The target is a glycan binding protein Y3-like domain-containing protein from Monilinia vaccinii-corymbosi, possibly just one domain of it. Its site spans several strands and their neighboring loops, mixing charged and polar side chains with aromatic and aliphatic ones.

Target sequence: MKLFNLSIFTVLSLTSSTAHADCFTTGYVGVPSLAYNQIEKICGEDLAGNLAINLSKGKCLPLQSFHYDFTIYNLKKGQNSLSVGDCVAYMKKQIACSRGGDTSYSNIGWRFVADPNAGDCLH

Starting minibinder, 75 residues: MKKVNFKGMSLEEFLEYLEKNAEKFSFEDIDPELLSPEQLKVYELFKQKAKKRKSFTAADYIAFFRIYLEYLRSQ

Here is the predicted structure of the unmutated complex.
Amino acid sequence: MKLFNLSIFTVLSLTSSTAHADCFTTGYVGVPSLAYNQIEKICGEDLAGNLAINLSKGKCLPLQSFHYDFTIYNLKKGQNSLSVGDCVAYMKKQIACSRGGDTSYSNIGWRFVADPNAGDCLH
Amino acid sequence: MKKVNFKGMSLEEFLEYLEKNAEKFSFEDIDPELLSPEQLKVYELFKQKAKKRKSFTAADYIAFFRIYLEYLRSQ
């Protein structure tokens, strides 16, 4: 009799809802931990909220030897609202790609880009 | 449409011009010889970022212009 297998299957079924990321295959290799430390602030202050049709928002995060560009795009045919929690969760999926990611999620109507590049934002 | 000589513009003025006029011309039609060294650096940076993206549209260029305008103004 193998009682521990039933418990494992129940826990695993609760974690089946995940979105993928489309990772860049070329470009600068970022440092995810540095971006993770800042993305909650960036989402709360700069990115999350309501966005009209065809608009985008972005933020350049300078990190001493390189930077990340974070961008969100409203894909709905009307205004769309992005929570801070969703902004953080979906952007973290892009940051987890070593060269960043660029992923459209048609189910929520958002495209997220995390894009590490050499140098400062403009300095 | 005649080529614009951007060398007399600050970087902020350059980015503002590009954002305001994105519908009127292709970013890739800008003559690099009509750019200051600082404008050329930013122009080449934006071309490199745009090439990397899954899709390449005027919206991507406008997003880049707005990101870097906000950054310049926050200095």

All structures here were generated by a model and all binding effects were predicted from them, so nothing was measured.

The binder met the target through helix 2, helix 3 and the loop between them. Mutations always refer to the binder. Each design was built on and compared with the baseline, the best design up to that point, beginning with the starting sequence.

## Design 1: K49Y

K49, in helix 2, formed a salt bridge with target D69, hydrogen-bonded to H67 and lay against N117. With tyrosine there, computed binding went down. The complex could not be modelled reliably, perhaps because a neutral ring cannot supply the charge that paired with D69.

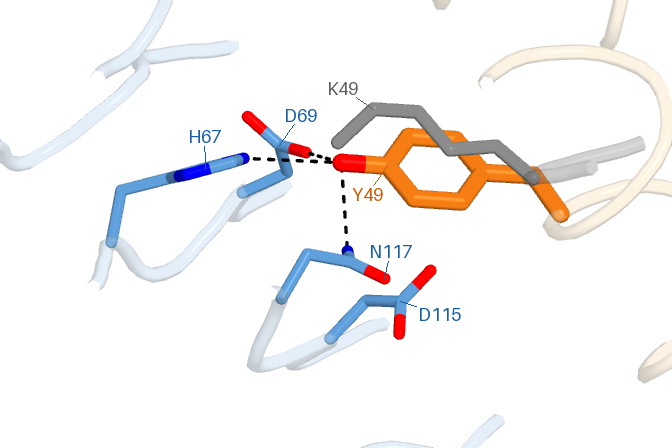
K49Y near target H67, D69 and N117, with the old side chain gray, the new one orange and target residues blue. Each close-up shows one of several predicted models, with close polar atoms joined by dashes; only those that persist from model to model count as bonds in the text.

## Design 2: A59L

A59, in helix 3, only grazed target S56. Leucine left predicted binding about the same, and was not kept. It rested against target N54 and Y73, and binder A63 also reached Y73, but binder K52 lost its packing against target D115. The gains and the loss may have cancelled.

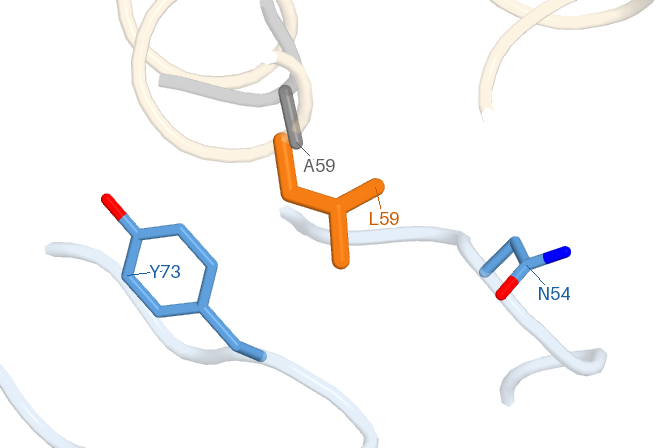
A59L with target N54 and Y73.

## Design 3: Y68H

Y68, in helix 3, hydrogen-bonded to target H67 and D69 and leaned on C121 and L122. The histidine design performed much like the baseline in silico and was set aside. H68 retained only the L122 contact. Elsewhere, binder R66 gained a hydrogen bond to the backbone of target S56, while K52 stopped packing against D115. The tyrosine's hydrogen bonds appeared dispensable.

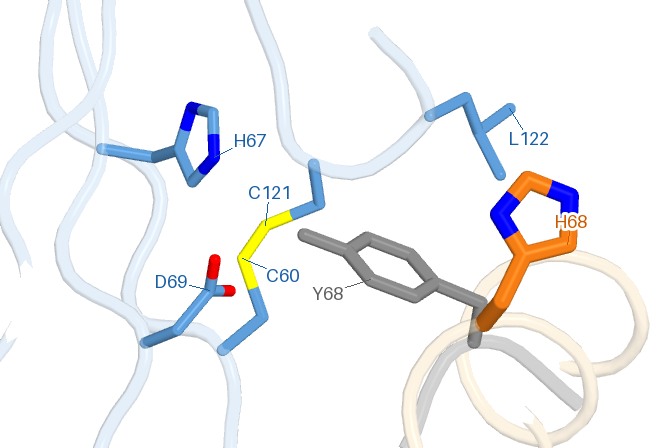
Y68H with target H67, D69, C121 and L122.

## Design 4: K52W

K52, in helix 2, lay across target F24 and D115, with a salt bridge to D115 and a hydrogen bond to the P116 backbone. The tryptophan design was predicted to bind more weakly. Its placement was uncertain, and the likely cost was losing a slender chain that could both pack and deliver a positive charge.

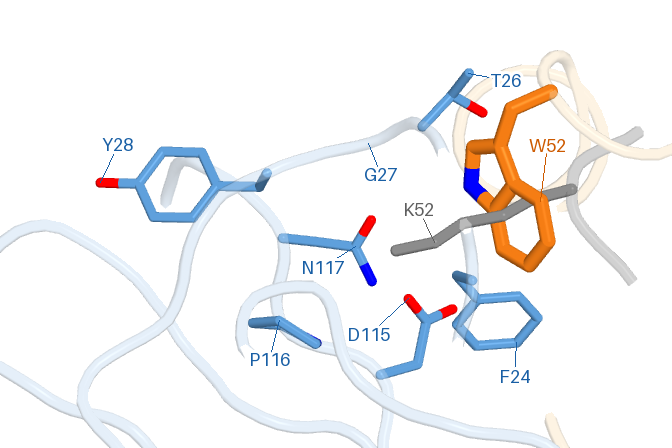
K52W with target F24, D115, P116 and N117.

## Design 5: K49G, K52M and R53M

K49 and K52 paired with target D69 and D115, respectively. R53, in the binder's loop, also bridged to D115, touched F24 and V113, hydrogen-bonded to Y73 and sat near the like-charged R111. The triple mutant underperformed in silico and gave no dependable complex. Removing so much charge opposite the aspartates was a plausible cause, though no single mutation could be blamed.

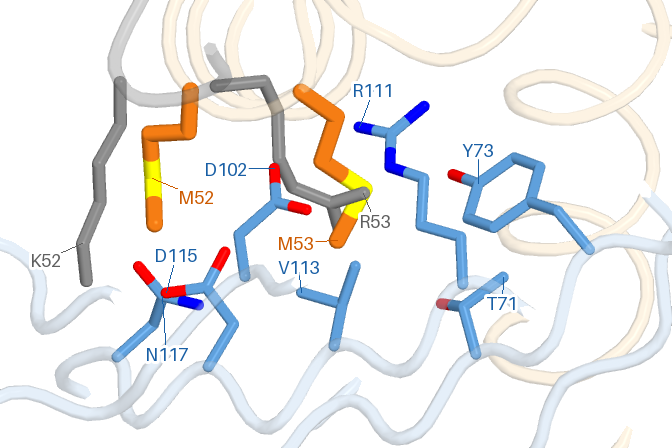
K52M and R53M laid onto the earlier design's pose, near target Y73, R111, V113 and D115.

## Design 6: K54E

The binder's loop residue K54 had no consistent contact with the target. Computed binding fell with glutamate, and the model could not settle on an arrangement. Direct contacts did not explain this, although a charge reversal could be unfavorable at a distance from the target's aspartates.

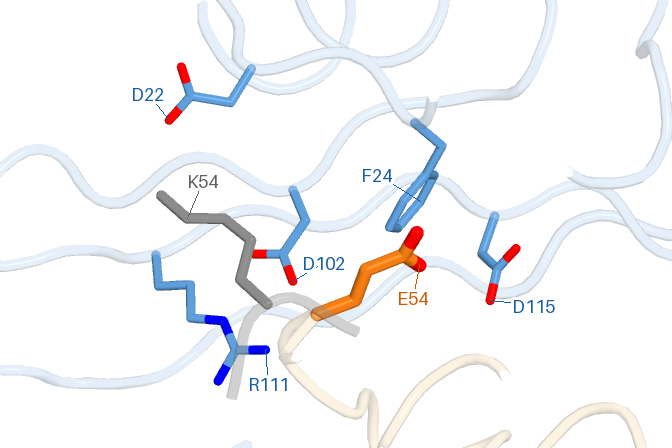
K54E laid onto the earlier design's pose, with target D22, D102 and D115.

## Design 7: K52L, K54Q and D60E

K52 paired with target D115, and K54 had no regular partner. D60, in helix 3, hydrogen-bonded to target Y73 and formed a salt bridge with R111. Together, the mutations weakened predicted binding and left the docking uncertain. The lost lysine charges or the longer acid could each have contributed.

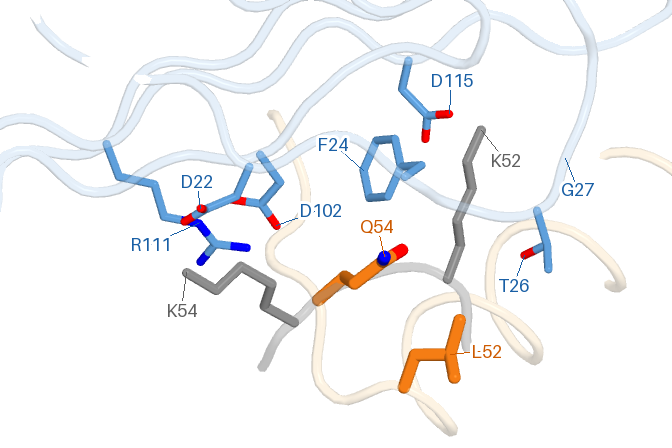
K52L and K54Q laid onto the earlier design's pose, near target F24, D102 and D115.

## Design 8: E70Q

E70, in helix 3, sat close to another negative charge, target D46. The glutamine design outperformed the starting sequence in silico and became the baseline. Q70 only brushed target D46, G58 and K59, while binder A63 gained packing against Y73. The benefit probably came from relieving repulsion, since glutamine keeps glutamate's shape without its charge.

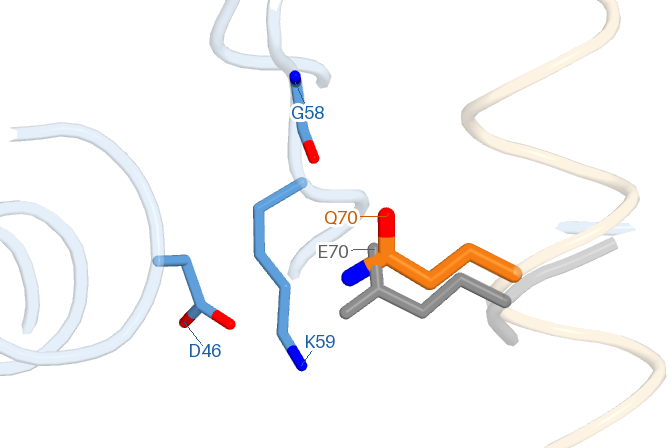
E70Q with target D46, G58 and K59.

## Design 9: K49R

K49 still engaged target H67, D69 and N117. Arginine lowered computed binding and was not carried forward.

R49 preserved those contacts and added a hydrogen bond to the target's H123 backbone. Binder E23, A59 and R66 gained contacts with target N54, Y73 and S56, respectively. Meanwhile, binder Y68 lost its hold on D69 and C121, and K52 no longer packed against D115. This mixed exchange did not clearly explain the decline.

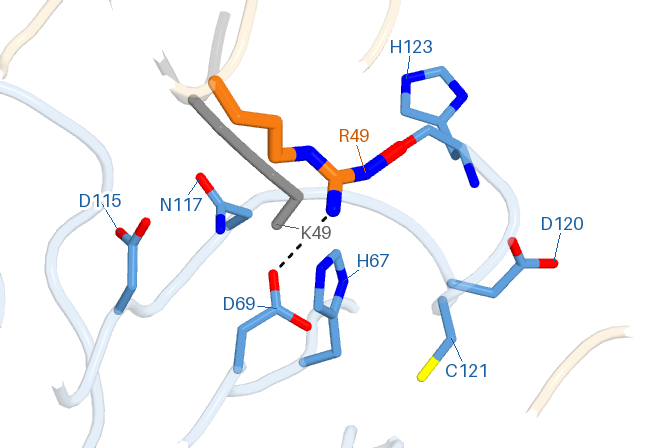
K49R with target H67, D69, N117 and H123.

## Design 10: D60Y

D60 linked helix 3 to target Y73 and R111. With tyrosine, the binder was predicted to bind far more weakly, and no trustworthy complex emerged. A bulky neutral ring would forfeit the salt bridge and might not fit where the short aspartate sat.

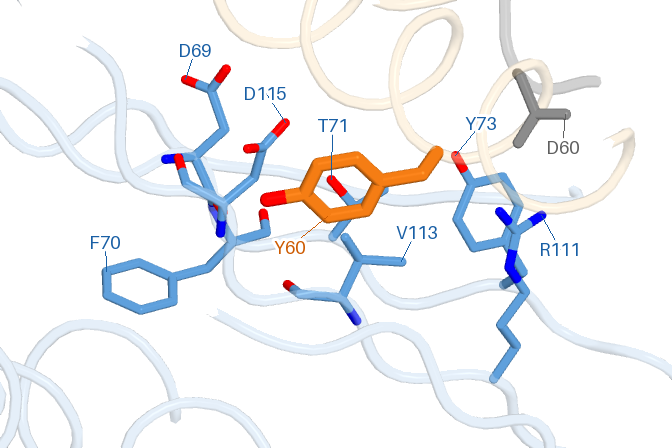
D60Y laid onto the earlier design's pose, near target Y73, R111 and V113.

## Design 11: D60E

This mutation lengthened the acid facing target Y73 and R111 by one methylene. Computed binding dropped sharply, and the binder could not be placed with confidence. Charge alone was apparently insufficient, suggesting that the carboxylate had to sit at aspartate's distance from the helix.

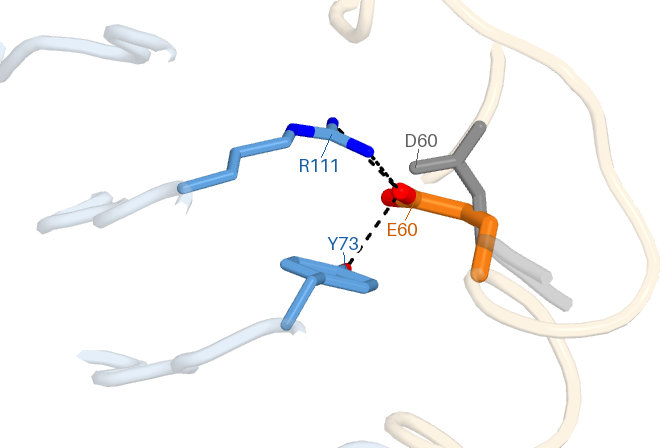
D60E with target Y73 and R111.

## Design 12: K49Y, R53V and L72I

K49 bridged to target D69, and R53 bridged to D115 while touching F24. L72, in helix 3, rested on target L122. This design underperformed the baseline by a wide margin in silico, with no reliable docking. K49Y had already been unfavorable alone, and losing R53's charge may have compounded that. The effect of L72I could not be separated out.

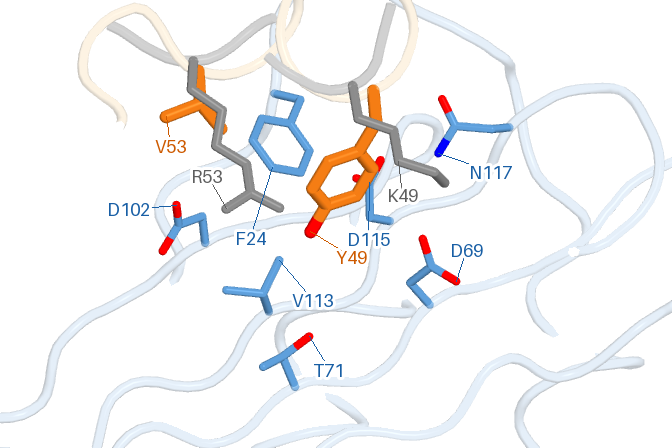
R53V and K49Y laid onto the earlier design's pose, near target F24, D69, D115 and N117.

## Design 13: R53S

In the baseline, R53 lay against target F24 and paired with D115, despite the nearby positive charge of R111. Serine made predicted binding much weaker and left the complex poorly defined. Like methionine and valine in the earlier combinations, it could not form the salt bridge, which seemed to matter more than any repulsion from R111.

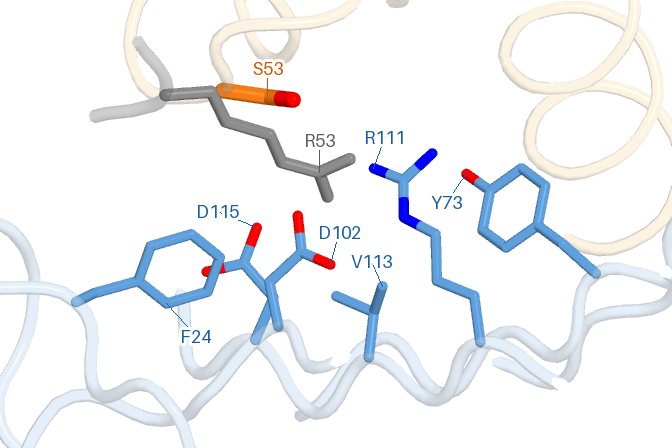
R53S with target F24, R111 and D115.

## Design 14: K49R, R66K and I67V

K49 contacted target H67, D69 and N117. In helix 3, R66 skimmed target L55 and S56, and I67 sat on G58 and C60. The combination was predicted to bind far more tightly, and all its mutations passed into the new baseline.

R49 again added the H123 backbone hydrogen bond to lysine's contacts, and binder Y68 again lost D69 and C121. K66 hydrogen-bonded to the backbone of target S56, V67 lay across G58, K59 and C60, and binder Q70 gained a hydrogen bond to the G58 backbone.

Because K49R alone had lowered computed binding on the same baseline, the gain presumably required one or both helix 3 mutations. Smaller side chains may have let the helix settle against the strand, but neither was tested alone.

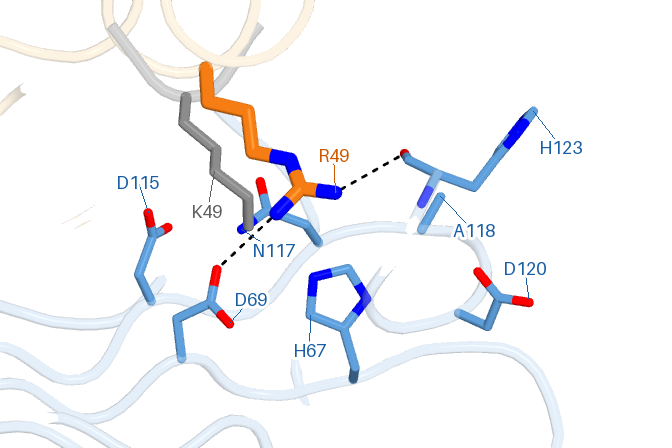
K49R with target H67, D69, N117 and H123.

## Design 15: D60E

On the new baseline, D60 still paired with target Y73 and R111. Glutamate sent computed binding steeply down, again without a credible arrangement of the chains. Seeing this in a different background strengthened the inference that side-chain length mattered here.

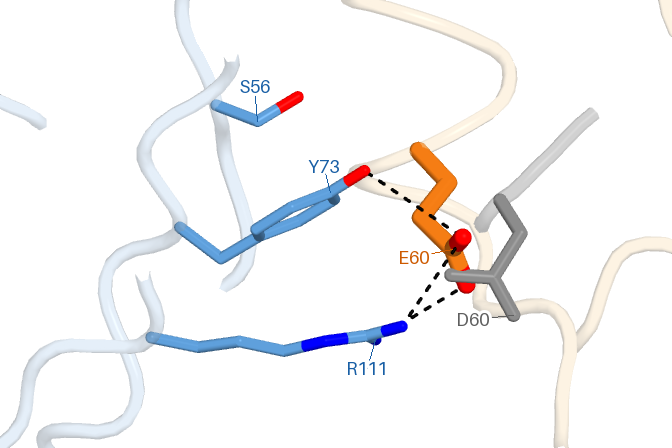
D60E with target S56, Y73 and R111.

## Design 16: A59M

A59 now made only glancing contact with target Y73. Computed binding went up with methionine, and this design became the baseline. M59 touched target N54, L55 and Y73 only lightly, so the contacts explained little. Its flexible chain may have suited this spot better than branched leucine, although leucine was tested on an earlier baseline.

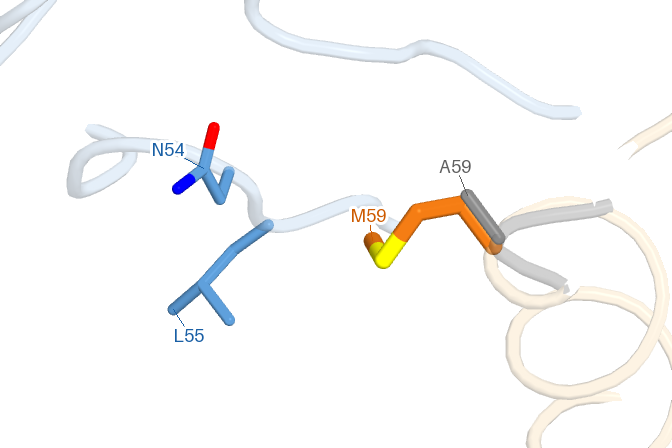
A59M with target N54 and L55.

## Design 17: R49L

R49 bridged to target D69, hydrogen-bonded to H67 and the H123 backbone, and lay against N117. The leucine design was predicted to bind much more weakly and was dropped. No convincing complex was obtained. As with tyrosine and glycine here, the probable reason was the loss of a positive, hydrogen-bonding partner for D69 and H67.

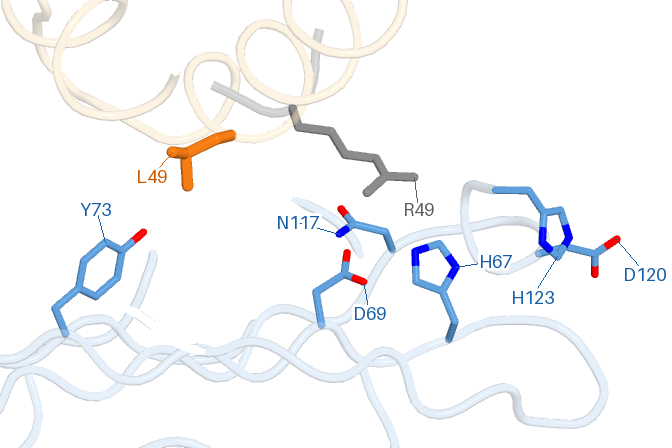
R49L with target H67, D69, N117 and H123.

## The overall result

Design 16 was the best, carrying K49R, A59M, R66K, I67V and E70Q. It far outperformed the starting binder in silico, and its interface was modelled with confidence.

Final sequence: MKKVNFKGMSLEEFLEYLEKNAEKFSFEDIDPELLSPEQLKVYELFKQRAKKRKSFTAMDYIAFFKVYLQYLRSQ

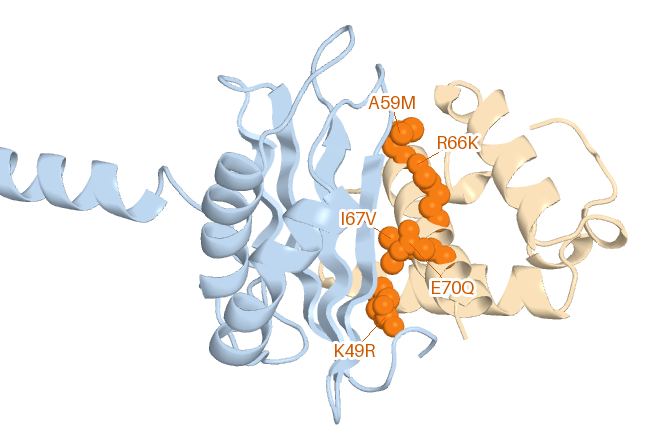
The final complex, with the target pale blue, the binder pale orange and side chains that differ from the start as orange spheres.

## What this target wants

The predictions favored long, positive side chains at binder positions 49, 52 and 53. In the final model, R49 paired with target D69, K52 with D115, and R53 with D102 and D115. Arginine at 49 was favored only alongside R66K and I67V. At binder position 60, the predictions called specifically for aspartate, facing target Y73 and R111.

Along helix 3, they favored K66 and V67 as part of that combination, and neutral Q70, all lying against the target strand from S56 to C60. Methionine was favored at 59, for unclear reasons. Binder A63 packed against target Y73, L45 against H123, and Y68, Y71 and L72 around L122. Of these, only position 68 was varied alone, and it tolerated histidine.

The predictions argued against neutral replacements at 49, 52 or 53, a longer or bulkier residue at 60, and glutamate at 54 or at 70, where it faced target D46.